# Mutating a minibinder against an AsnC/Lrp ligand-binding domain

The target is an AsnC/Lrp ligand-binding domain protein, a transcription regulator from unclassified Theionarchaea, possibly shown here as just one domain: MGFVAKCFENVHEILGIKIEPGAEEPIKKELKKFPEVAAVYVSLGEYDIIALLTIEDSRELADFVSEKVRTLKGVKDTTTTLIRK

The starting design is a 92-residue minibinder: SRRVRRALAAQRRRNEAFRRSLREGVNYELPFVDLNGEPYTLIPPNGGTAESVRKSLRLALELAQARAREGEDEDARFLVRVMRQIIDDIEQ

This is the structural model for those sequences.
């Protein structure tokens, strides 16, 4: 089973998140509560947290990021890349 | 392994086409193939500018690195290798 099937099943977006120092654990906990979030990773580079999202609709994606993610305490910025299979 | 070599060859062809598209300012969608030959595309934000392409590549690289750190994931290690090659080529 390939990377696409294992990693991207029902996933439509990769979300990169930059956060305030020390906010990693609280933000991970909140992200994991959302049904739209399939996985959450700690990153050691340009991004601090990476989330895989299952949202197909672009308006729903924009609303989710602006209303649910960017409003979390300690979130500084987000970047989204779409996945087309 | 033979599986990895085949996937790398297929990916190199896609990289060449993508570099040409980037130079010509057309189509910034990022074409990939996994270790099983399954194609997928990453679509940068904001209509595919050079900066948005760089951001999408960096994000994909960091995802693959995070996956590779979690355990033995041949596909994640393959993606790290591919993403590094593309980023190095663009930054030349």

All structures and binding effects here come from computation, and none is measured.

The binder's second strand pairs with a target strand, with binder T41 and I43 making backbone hydrogen bonds to target R84 and L82. Its second helix lies across a hydrophobic face that includes target I14, Y41, I50 and L52, and reaches the loop from S43 to Y47. Binder D34, Y40, D75 and L79 meet the target's N-terminal region. Each mutant is made from, and compared with, the best design so far, which I call the working design.

## T41S/L63A

With T41S/L63A, predicted affinity for the target falls sharply. Binder L63 packs against target F8, I14, Y41, I50 and L52, while alanine reaches only I14. Binder S41 keeps the backbone hydrogen bond to target R84 but loses threonine's packing there. An underfilled hydrophobic patch is a plausible cause, though neither mutation is tested alone.

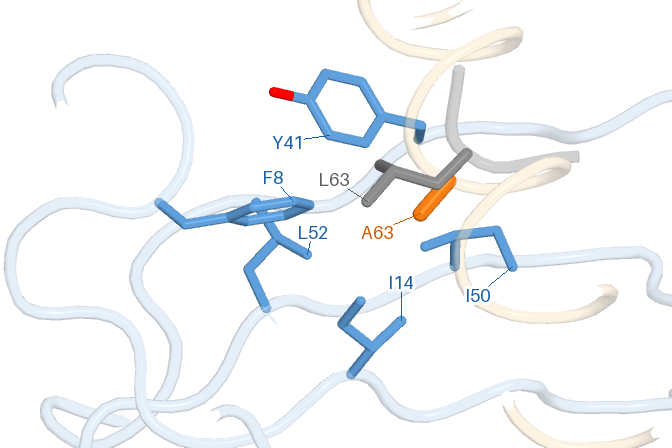
L63A beside target F8, I14, Y41, I50 and L52, with the old side chain gray, the new one orange and target residues blue. Each close-up shows one of several predicted models, with close polar atoms joined by dashes; only those that persist from model to model count as bonds in the text.

## P45E

For the P45E variant, the computed strength of binding grows. Proline in this binder loop only grazes target T80, whereas glutamate packs against T79 and hydrogen-bonds to the T80 backbone. The longer, polar side chain seems to extend the binder's hold along the target strand. This becomes the working design.

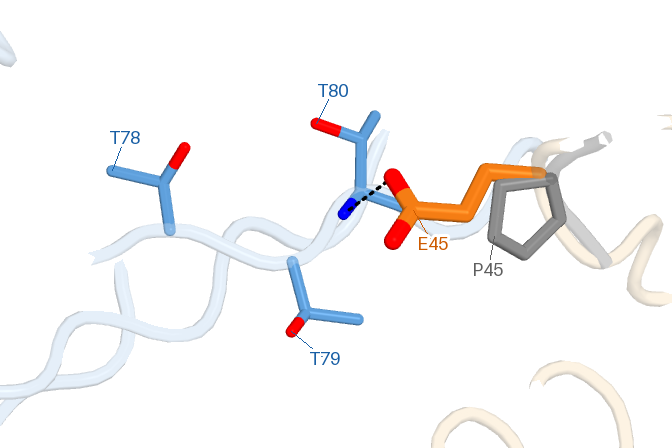
P45E near target T78, T79 and T80.

## L35E

With L35E installed, the design is expected to be a far inferior binder. Binder L35 has no consistent target contact, and glutamate only brushes target G2 and A5. The contacts do not explain the drop, though leucine may help support the binder's own loop.

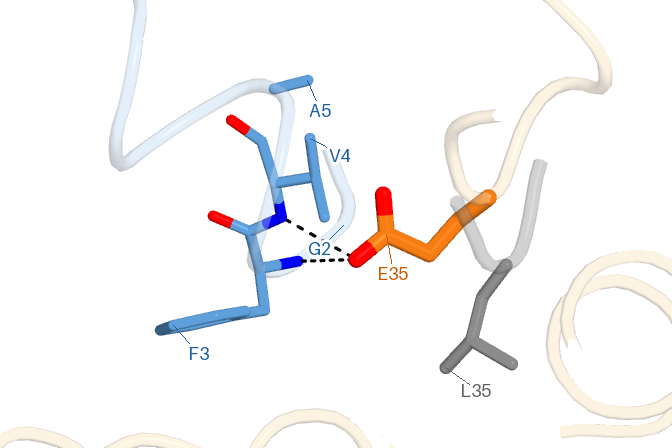
L35E near target G2, F3, V4 and A5.

## Y40M

Y40M gives a much worse binder in the prediction. Binder Y40 packs against target V4 and F8, while methionine leaves them and only skims I83, R84 and K85. Binder L42 also loses target I83. A flexible chain is probably a poor substitute for a broad, rigid ring here.

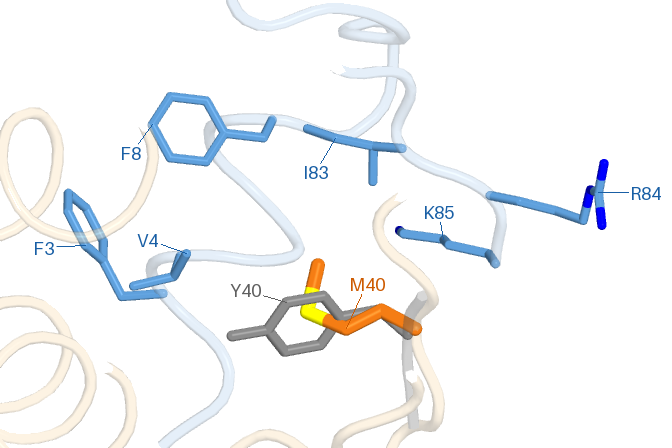
Y40M among target V4, F8, I83, R84 and K85.

## S56T/A76S

If S56T/A76S is made, the binder is predicted to bind better. Binder T56 hydrogen-bonds to and packs against target T81, just as serine does, and binder position 76 remains in marginal contact with target F3. Threonine's extra methyl could make a snugger fit, but the contacts show no clear reason and the credit cannot be divided. Both mutations join P45E in the working design.

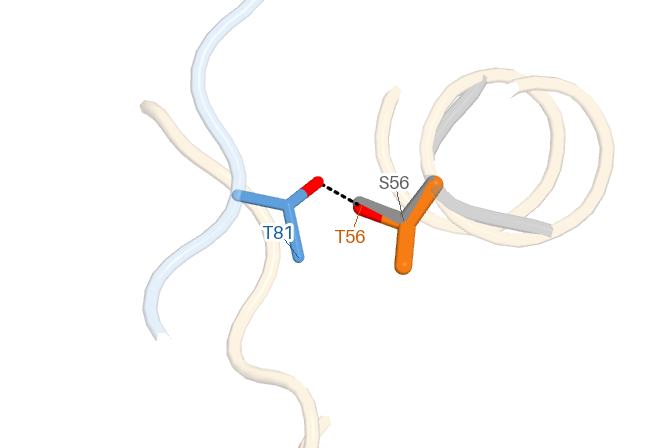
S56T next to target T81.

## L35E/Y40M

In the case of L35E/Y40M, modelled affinity drops steeply. Binder E35 now packs against target F3, and M40 keeps F8 but gives up V4. Binder D34 loses its hydrogen bond to the target V4 backbone, and binder L42 loses target I83. Each mutation fares badly alone on the previous working design, and combining them brings no rescue.

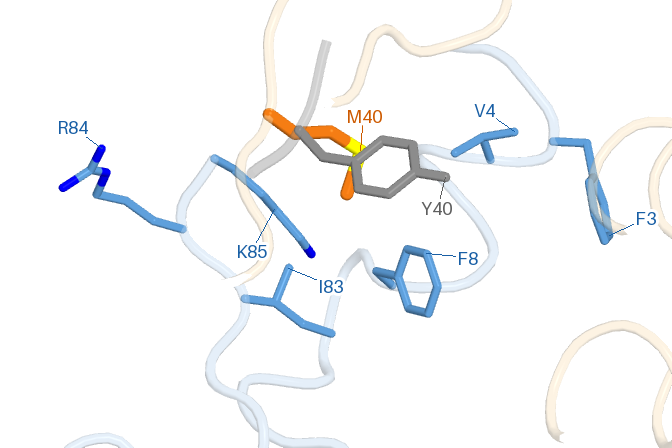
Y40M of the double mutant, with target F3, V4, F8 and I83 to K85.

## Y40M on the P45E/S56T/A76S design

For Y40M alone on this background, predicted binding again weakens greatly. Methionine trades target V4 and F8 for glancing contacts with I83 to K85, and binder D34 loses its hydrogen bonds to the target F3 and V4 backbone. Every M40 mutant gives up packing on V4, which suggests that tyrosine helps seat the target's N-terminal helix.

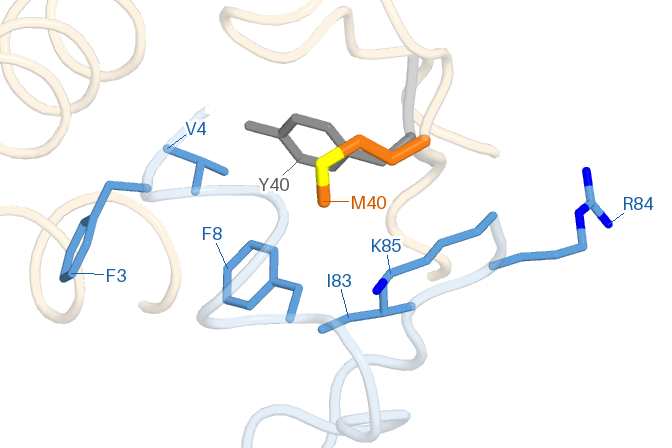
Y40M with target F3, V4, F8, I83, R84 and K85.

## A60L

With A60L in place, the design is expected to be an inferior binder. Binder A60 makes no regular target contact, and leucine only just reaches target F8 and I14. The added bulk buys little packing and may crowd its neighbors, although the contacts do not show why it hurts.

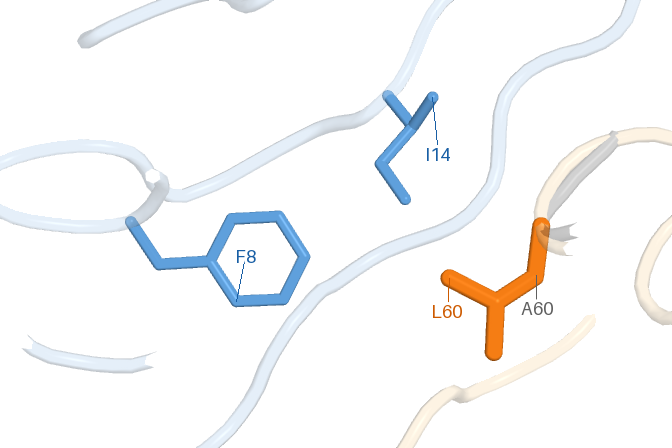
A60L near target F8 and I14.

## R67F/F78Y

R67F/F78Y comes out as a better binder in the prediction. Binder R67 packs against target F3, C7 and Y41 and hydrogen-bonds to Y41. Phenylalanine gives up that bond and C7, and packs against F3, K6 and Y41. Nearby, binder Y40 gains target F3, and binder D75 shifts from F3 toward M1.

Binder position 78 has no stable target contact with either ring. An aromatic residue at 67 plausibly suits its aromatic neighbors, but F78Y could contribute through the binder's fold. Both mutations enter the working design.

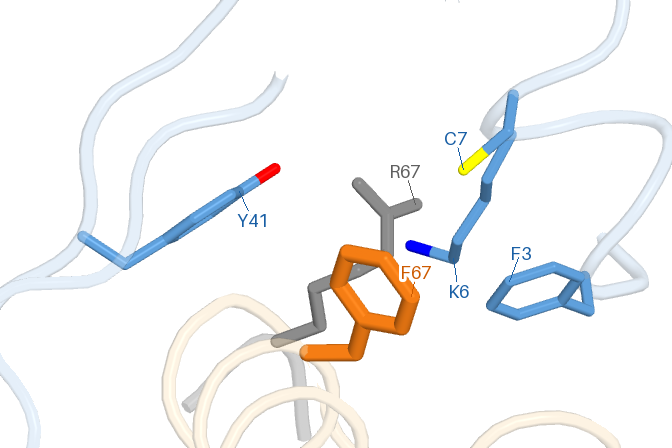
R67F beside target F3, K6, C7 and Y41.

## L42I

If L42I is made, the binder will probably bind far worse. Binder L42 packs against target T81 and I83, while isoleucine makes only faint contact with T81 and L82. Binder D34 and E38 also lose target V4, and binder Y40 loses target F3. The two side chains are isomers, so shape is the likely issue: branching next to the backbone seems to spoil leucine's fit.

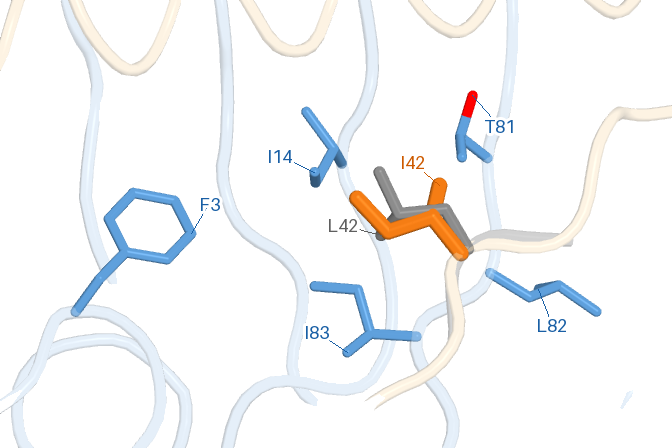
L42I near target T81, L82 and I83.

## D34P/L79V

With D34P/L79V, computed affinity decreases heavily. Binder D34 packs against target G2 and hydrogen-bonds to the V4 backbone, and binder L79 packs against target F3. Neither replacement holds a contact. Proline has no side-chain acceptor and valine is shorter than leucine, so either could loosen the grip on the target's N-terminus.

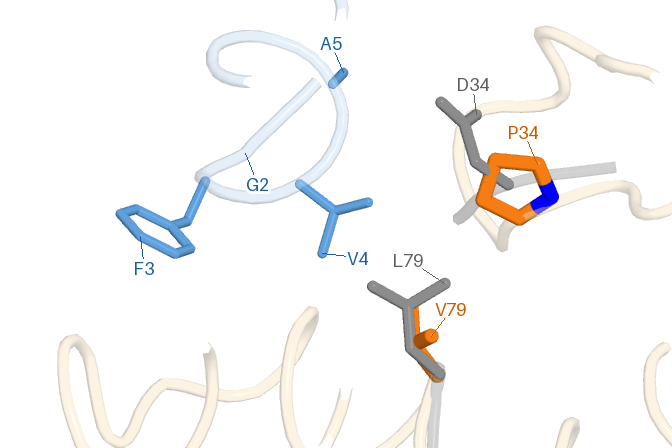
D34P and L79V around target G2, F3, V4 and A5.

## R3A/E45D

For the R3A/E45D variant, predicted binding strength shrinks a great deal. Binder D45 packs against target T80 and forms a backbone-to-backbone hydrogen bond with it, but loses glutamate's packing on T79. Binder position 3, in the first helix, has no lasting target contact either way. Aspartate's shorter reach may matter, but an indirect effect of R3A cannot be excluded.

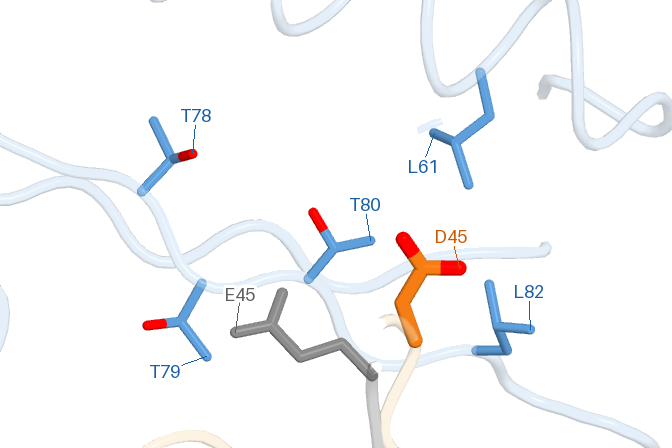
E45D near target T78, T79, T80 and L82.

## E45P/D75E

With E45P/D75E installed, the design is expected to be a roughly equivalent binder. Restoring proline at binder position 45 gives up target T79 and the hydrogen bond to T80. Binder E75 hydrogen-bonds to the backbone of target F3 and V4, where aspartate bonds to that of M1. Since P45E helps on the starting design, D75E may be offsetting its reversal, but it is never tested alone. The working design keeps E45 and D75.

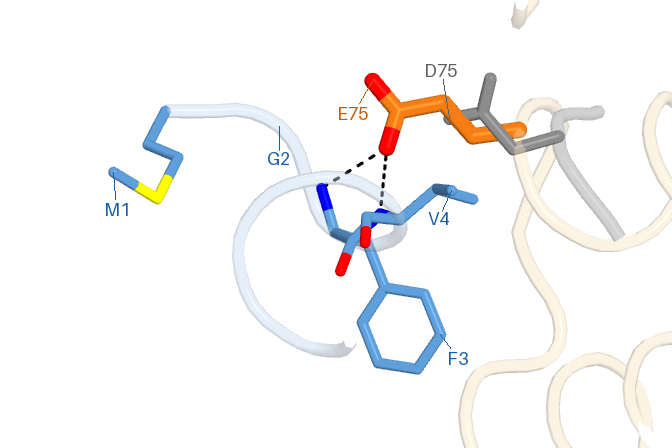
D75E beside target M1, G2, F3 and V4.

## R69I/D73E

R69I/D73E makes a worse binder in the prediction. Binder R69 hydrogen-bonds to the target V42 backbone and packs against L44, and isoleucine does neither. Binder D73 has only a fleeting contact with target M1, which glutamate loses. Removing arginine's long hydrogen-bond donor is the more obvious explanation, though the mutations are not separated.

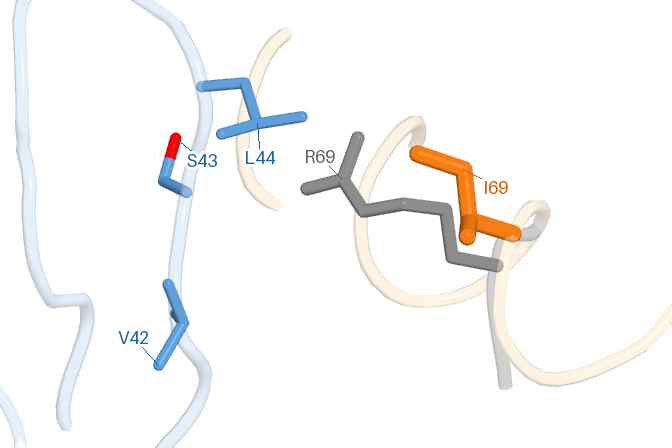
R69I near target V42, S43 and L44.

## N36H

If N36H is made, the binder is predicted to bind worse. Binder N36 hardly reaches target G2, while histidine packs against M1, and binder F67 picks up target C7. These contacts do not account for the decline. Asparagine may simply suit the loop's backbone shape better.

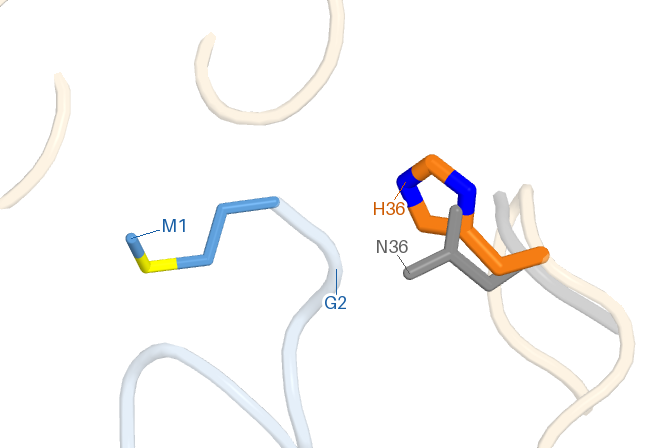
N36H near target M1 and G2.

## E62H/F67Y

In the case of E62H/F67Y, expected affinity falls a long way. Binder E62 hydrogen-bonds to target S43 and to the backbone of E46 and Y47, an arrangement well suited to a carboxylate. Histidine keeps only the packing on G45. Binder Y67 retains target F3 and gains C7, but loses K6 and Y41. Both sites give up interactions, so either mutation could be responsible.

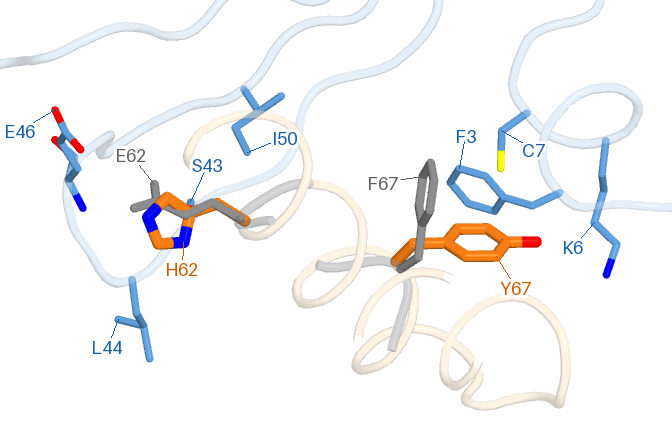
E62H and F67Y with target F3, K6, C7, S43, L44 and E46.

## L59K/F67S

For the L59K/F67S variant, predicted binding is much weaker, and the complex cannot be placed reliably enough to read new contacts. In the working design, binder L59 packs against target I14, L15, G16, Y47 and I50, and binder F67 against F3, K6 and Y41. Putting a charge on that largely nonpolar patch while also removing a ring probably undermines the helix's seating.

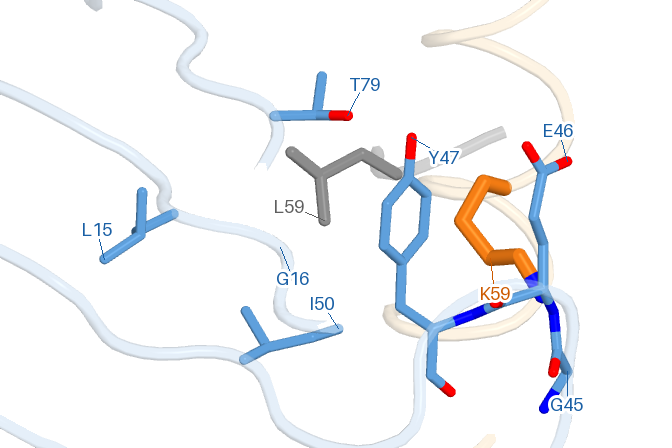
L59K laid onto the earlier design's pose, near target L15, G16, Y47 and I50.

## The final design

The best design overall carries P45E/S56T/R67F/A76S/F78Y. It is predicted to bind far better than the start, and its modelled interface is a confident one.

Final sequence: SRRVRRALAAQRRRNEAFRRSLREGVNYELPFVDLNGEPYTLIPENGGTAESVRKTLRLALELAQAFAREGEDEDSRYLVRVMRQIIDDIEQ

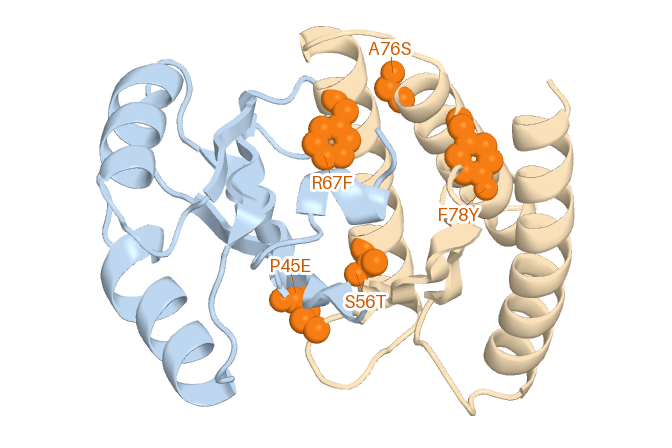
The final complex, with the target pale blue, the binder pale orange and side chains that differ from the start as orange spheres.

## What this target wants from a binder

The predictions favor a strand paired with target L82 and R84 through binder I43 and T41, alongside aromatic Y40 on target F3 and V4 and leucine at 42 on target T81 and I83. Glutamate at binder position 45 extends that edge to target T79 and T80.

On the second helix, they favor hydrophobic L59 and L63 over the target's I14/I50 patch, a small residue at 60, and polar anchors at the rim: binder E62 into the target's S43 to Y47 loop, and binder R69 to the target V42 backbone. Binder T56 on target T81 and F67 between target F3 and Y41 also belong to the favored design. At the target's N-terminus, the favored arrangement has acidic side chains at binder 34 and 75 meeting the backbone, with binder L79 on target F3. Much of this rests on paired mutations, so the individual preferences are less certain.

The clearest things to avoid, as predicted from single mutations, are methionine at binder position 40, isoleucine at 42 and glutamate at 35, followed by leucine at 60 and histidine at 36. The paired mutants also argue against shrinking or charging the helix's hydrophobic face and against removing its polar anchors.